The target is the copper chaperone NosL from Flavobacteriaceae: MKYTSILLISLLILGGCKIDSDPINYGSDACHYCSMTIVDKQHATEYVTDTGKAFKFDAIECMMNDLKDTNDTKIALFLVNDFENPGQLINGTKATYLISKNITSPMGGNLSAFENRAAADSVQSELQGELFTWEELKKRLTNQ

The starting binder is a nanobody, numbered sequentially rather than by an antibody scheme: EVQLVESGGGLVQAGGSLRLSCVASGITISNNQMAWYRQPPGNERDWVATIILKLTLYADSVKGRFTVSRDNAKNTLYLQMNSLEPEDTATYYCWDKFHRIWGQGTLVTVSS

The site consists mainly of target loops, with V123, E126 and L127 contributed by helix. The binder's framework surrounds target K41, CDR2 covers a largely hydrophobic patch around F83 and L127, CDR1 meets T104, and CDR3 reaches V39, D40 and P106. All structures here are computed, and every statement about binding rests on prediction rather than measurement. Each variant is compared with the parent sequence, the best design up to that point.

## Variant 1: L57G

L57G is a far poorer predicted binder. In the parent, this CDR2 leucine lies against target F83 and E84, whereas the variant cannot be placed reliably on the target. Glycine removes the side chain and loosens the backbone, and either effect could be responsible.

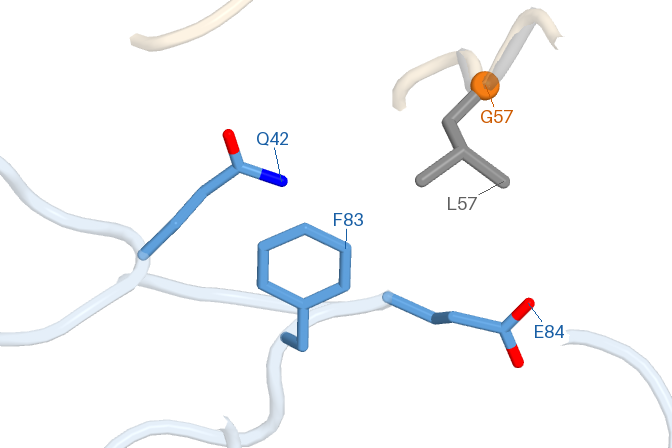
L57G overlaid on the parent's pose near target Q42, F83 and E84, with the old side chain in gray, the new residue in orange and the target in blue. Here and below, any dashes link polar atoms that lie close in one sampled model; some don't hold up in repeat predictions, and the text doesn't count them.

## Variant 2: F98N

F98N gives a better predicted binder and becomes the parent sequence. Both residues only graze target T104 from CDR3, although binder L53 gains contact with target L127. The local contacts do not explain the improvement; a small polar group may suit this spot better than a largely unused aromatic ring.

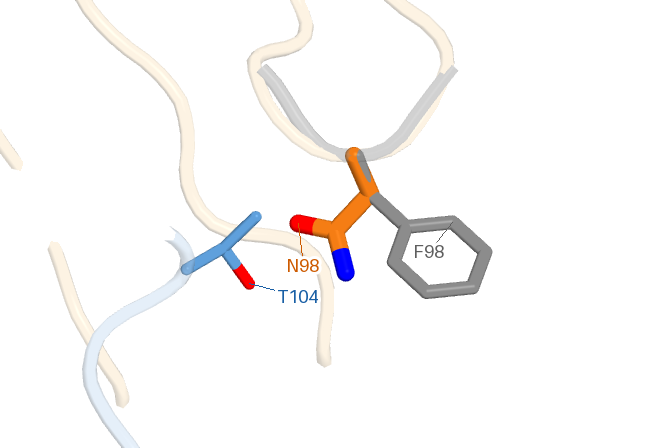
F98N beside target T104.

## Variant 3: T56P

With T56P, the nanobody is a poorer predicted binder. Neither residue touches the target consistently, but neighbouring binder L55 shifts its contact from target V123 to E126. Proline restricts the backbone and may therefore reposition CDR2.

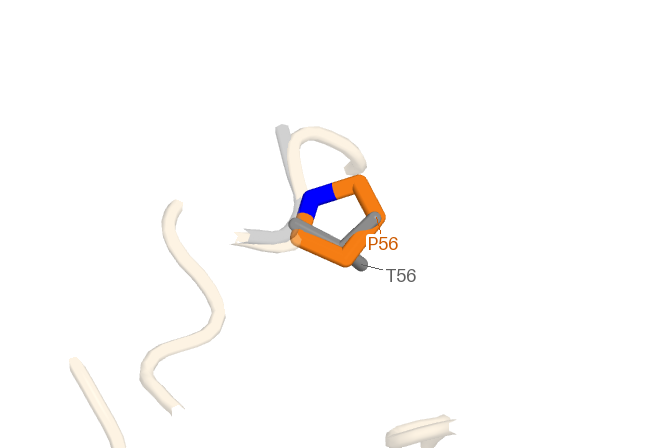
T56P, with no target residue close enough to be drawn.

## Variant 4: T50S

The T50S variant is a much poorer predicted binder. Threonine in CDR2 hydrogen-bonds to target Q42, which serine scarcely contacts. Binder W47 also loses its packing with Q42, and binder W95 with target D40. Since serine retains the hydroxyl, threonine's methyl group probably helps orient it and support the surrounding side chains.

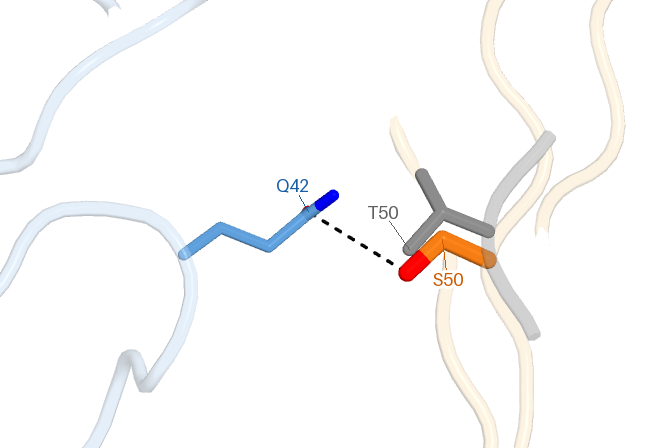
T50S beside target Q42.

## Variant 5: L55P

L55P yields a far poorer predicted binder. The CDR2 leucine rests on V123 and L127 of the target helix, and with proline no dependable complex is modelled. Shorter hydrophobic reach and a constrained loop are both plausible causes.

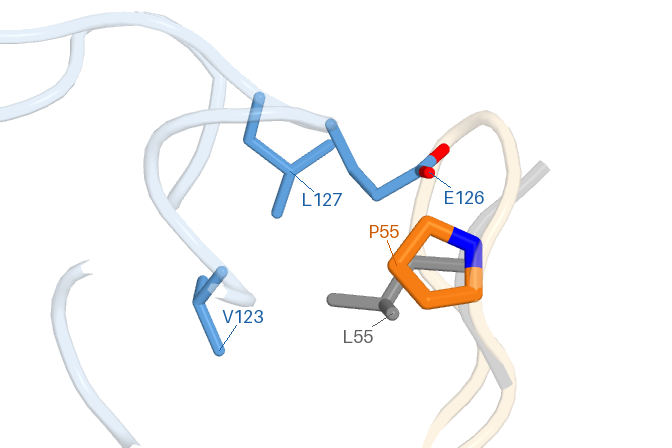
L55P with target V123, E126 and L127.

## Variant 6: L57E

Substitution L57E makes a far poorer predicted binder. Leucine's contacts with target F83 and E84 give way to an uncertain binding mode. A carboxylate would sit between an aromatic ring and another acid, so desolvation and repulsion are likely penalties. Together with L57G, this suggests a need for nonpolar bulk.

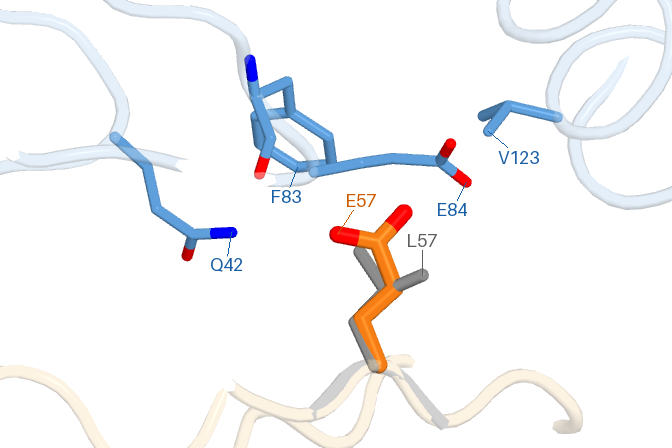
L57E overlaid on the parent's pose near target Q42, F83, E84 and V123.

## Variant 7: N98T

N98T is a better predicted binder and is carried forward. Threonine, like asparagine, only brushes target T104, and binder K97 loses its hydrogen bond to target H43. These contacts do not account for the gain, though the β-branched side chain might steady CDR3.

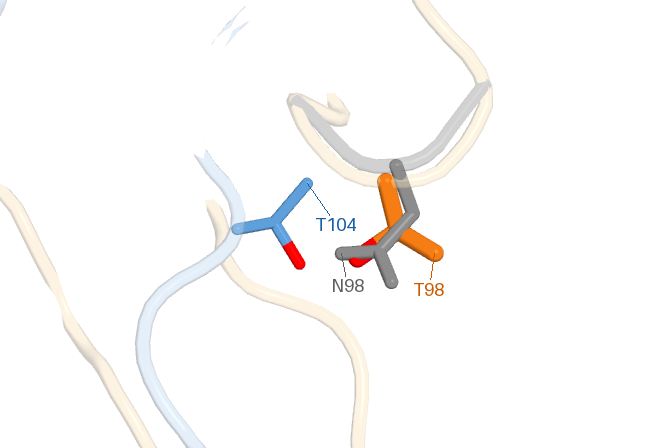
N98T beside target T104.

## Variant 8: Y58N

Y58N is neither a better nor a poorer predicted binder, and the parent is kept. The CDR2 tyrosine makes marginal contact with target E84, and asparagine makes no persistent contact. The ring appears to contribute little to the interface.

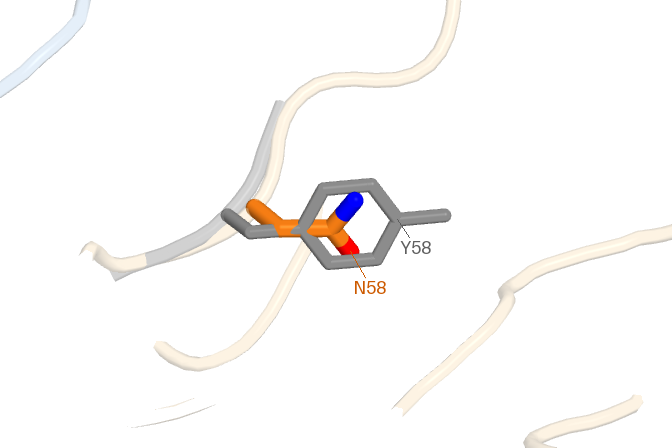
Y58N, with no target residue close enough to be drawn.

## Variant 9: W95R

A far poorer predicted binder results from W95R. The CDR3 tryptophan lies across target V39 and D40, while the arginine variant has no well-defined position on the target. Although arginine could in principle pair with D40, it evidently does not replace the broad, rigid surface of the indole.

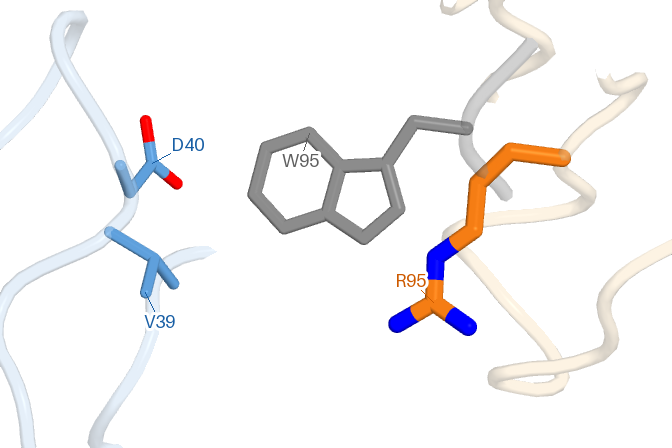
W95R with target V39 and D40.

## Variant 10: K97L

K97L is a comparable predicted binder, so the parent stands. In CDR3, lysine forms a salt bridge with target D40 and a hydrogen bond to Q42; leucine instead leans against T104. Binder W95 loses contact with D40, and binder R100 its bond to the target P106 backbone. In exchange, binder W47 hydrogen-bonds to Q42, while binder R100 and W102 gain packing with target M36 and V39, respectively. The new contacts seem to offset those lost.

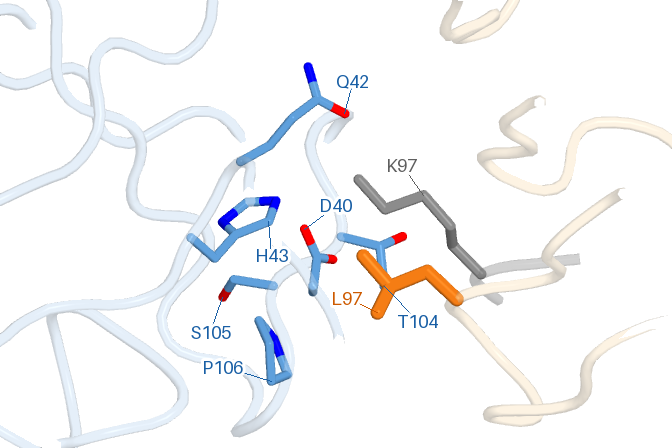
K97L among target D40, Q42, H43, T104, S105 and P106.

## Variant 11: L55W

L55W produces a poorer predicted binder. Tryptophan keeps leucine's contacts with target V123 and L127 and extends to F83 and E126, while binder K97 regains its bond to target H43. However, binder I52 loses contact with F83. The larger ring may crowd its neighbour, so wider coverage need not mean a better fit.

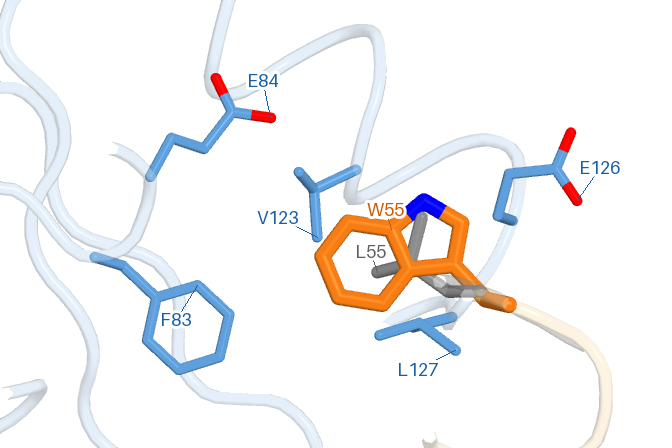
L55W with target F83, E84, V123, E126 and L127.

## Variant 12: Q33N

The Q33N variant is a better predicted binder and becomes the new parent. In CDR1, glutamine touches target T104 and hydrogen-bonds to its backbone. Asparagine preserves this, adds a bond to the target N102 backbone and lies against I103. Binder T98 also gains a hydrogen bond to T104. The shorter amide apparently matches the spacing of this loop's backbone groups more closely.

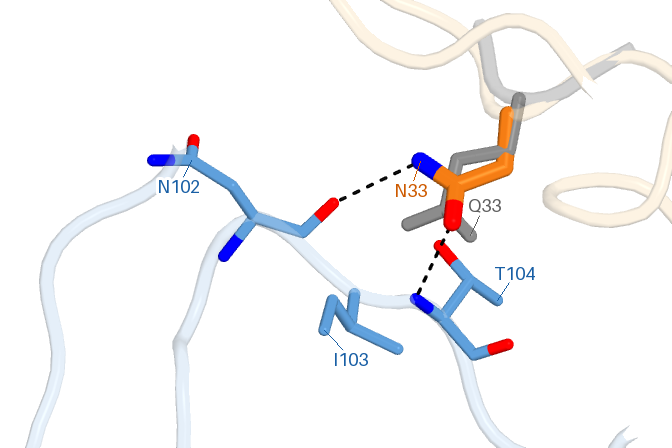
Q33N with target N102, I103 and T104.

## Variant 13: I52W

I52W makes the nanobody a much poorer predicted binder. The CDR2 isoleucine nestles among target F83, N102 and L127, and with tryptophan the complex is no longer modelled with confidence. The space is probably too narrow for an indole.

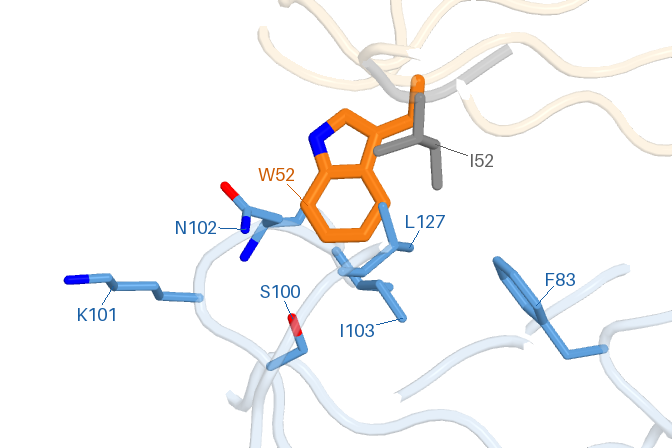
I52W overlaid on the parent's pose near target F83, S100, K101, N102, I103 and L127.

## Variant 14: K97Q

K97Q is a poorer predicted binder. Glutamine replaces lysine's salt bridge to target D40 with a hydrogen bond, gives up target Q42, and contacts T104 and its backbone. Binder W95 loses its packing with D40, and binder T98 and R100 lose their bonds to target T104 and P106. Loss of charge alone is an unlikely explanation, since leucine was tolerated in an earlier parent; glutamine seems to lack the compensating gains elsewhere.

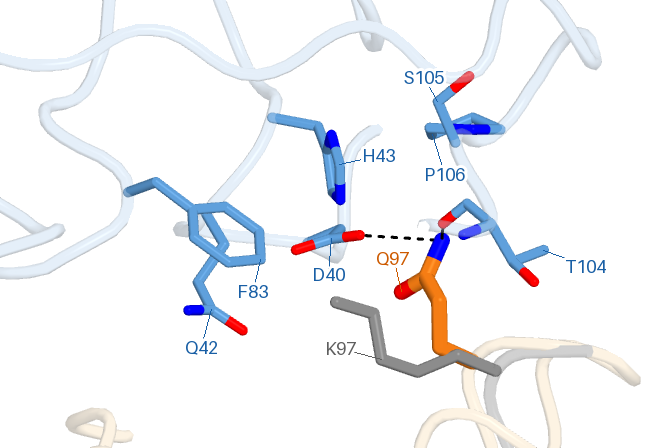
K97Q among target D40, Q42, H43, F83, T104, S105 and P106.

## Variant 15: N33S

With N33S, the design is a poorer predicted binder. Asparagine's backbone hydrogen bonds and packing along target N102 to T104 dwindle to glancing contact with N102 and T104. Serine is probably too short, and lacks an amide able to both donate and accept through separate groups.

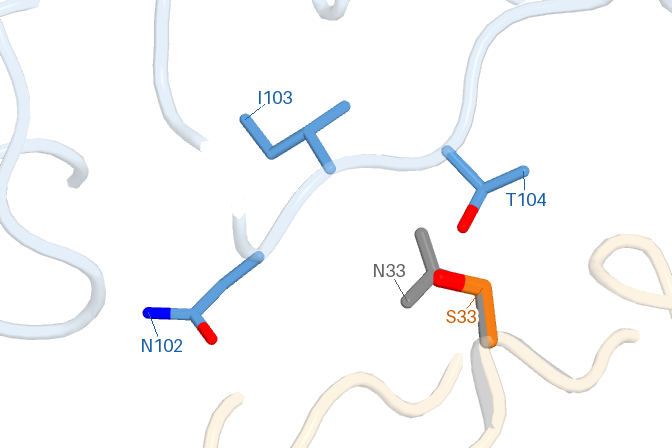
N33S with target N102, I103 and T104.

## Variant 16: L57F

L57F is about as good a predicted binder as the parent, which is retained. Phenylalanine keeps leucine's contacts with target F83 and E84 and also reaches V123. Binder W47 gains packing with target K41, but binder E44 loses its salt bridge and R45 its backbone hydrogen bond to that lysine. Position 57 thus appears to accept a larger hydrophobic group without net benefit.

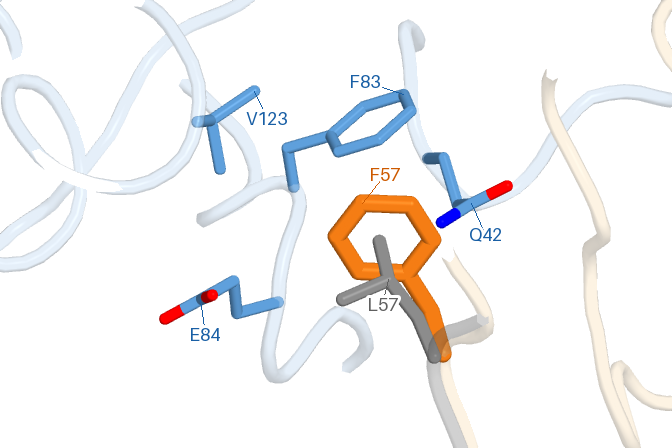
L57F with target Q42, F83, E84 and V123.

## Variant 17: T50H

T50H gives a far poorer predicted binder. Like threonine, histidine touches and hydrogen-bonds to target Q42, but it also reaches target F83, which binder I52 ceases to contact. Taken with T50S, this suggests that size and shape matter as much as the hydrogen bond.

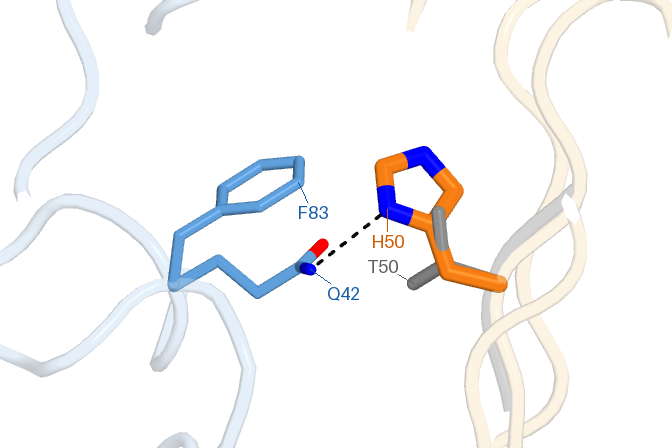
T50H with target Q42 and F83.

## Variant 18: L53G

The L53G variant is a far poorer predicted binder. The CDR2 leucine spans target N102 and L127, whereas glycine holds no lasting contact. Binder I52 shifts from target N102 to I103, and binder N33 loses its bond to the N102 backbone and its packing with target T104. Leucine therefore seems to help align both CDR1 and CDR2 against this loop.

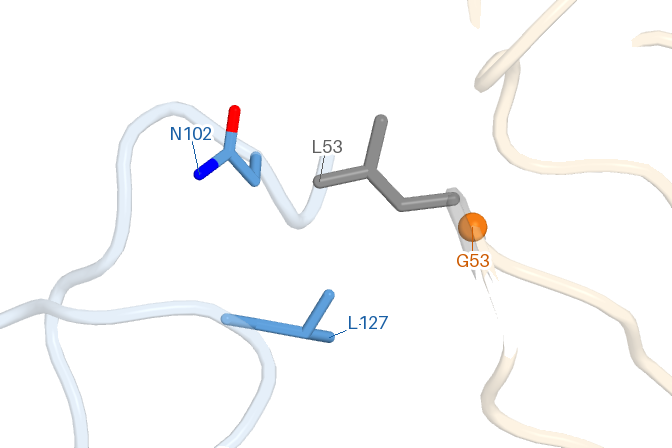
L53G with target N102 and L127.

## The resulting design

The best design overall carries Q33N + F98T, the latter reached through F98N. It is a far better predicted binder than the starting nanobody, and its interface is modelled with confidence.

Its sequence is: EVQLVESGGGLVQAGGSLRLSCVASGITISNNNMAWYRQPPGNERDWVATIILKLTLYADSVKGRFTVSRDNAKNTLYLQMNSLEPEDTATYYCWDKTHRIWGQGTLVTVSS

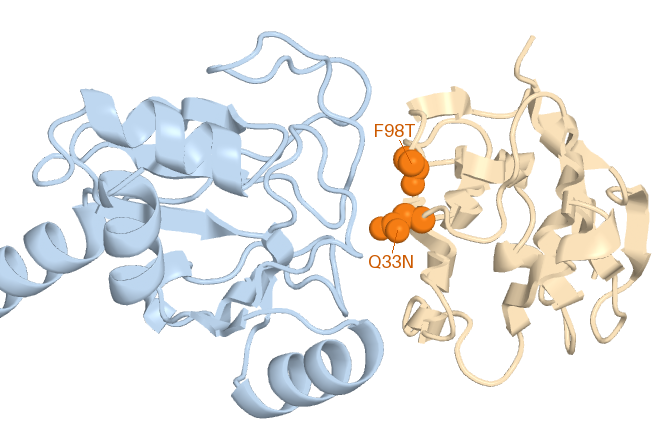
The final complex, with the target in pale blue, the binder in pale orange and side chains that differ from the start as orange spheres.

## What the target favors

The predictions favor a closely fitted hydrophobic CDR2 over target F83, V123 and L127, with isoleucine at binder position 52, leucine at 53 and 55, and leucine or phenylalanine at 57. Threonine is preferred at binder position 50, facing target Q42, and tryptophan at 95, covering target V39 and D40. Binder Y37 and E44 to D46 engage target K41, although these framework positions were not varied.

Along target N102 to T104, the predictions favor compact polar residues: asparagine at binder position 33 to bond with the backbone, and threonine at 98. Binder position 97 accepts either lysine, paired with target D40, or leucine, against T104, while 58 tolerates losing its ring.

The substitutions to avoid in the binder are glycine at 53 or 57, proline at 55 or 56, tryptophan at 52 or 55, glutamate at 57, arginine at 95, glutamine at 97, serine at 33, and serine or histidine at 50. Across this site, the models favor side chains that fit without displacing their neighbours over those that simply touch more of the target.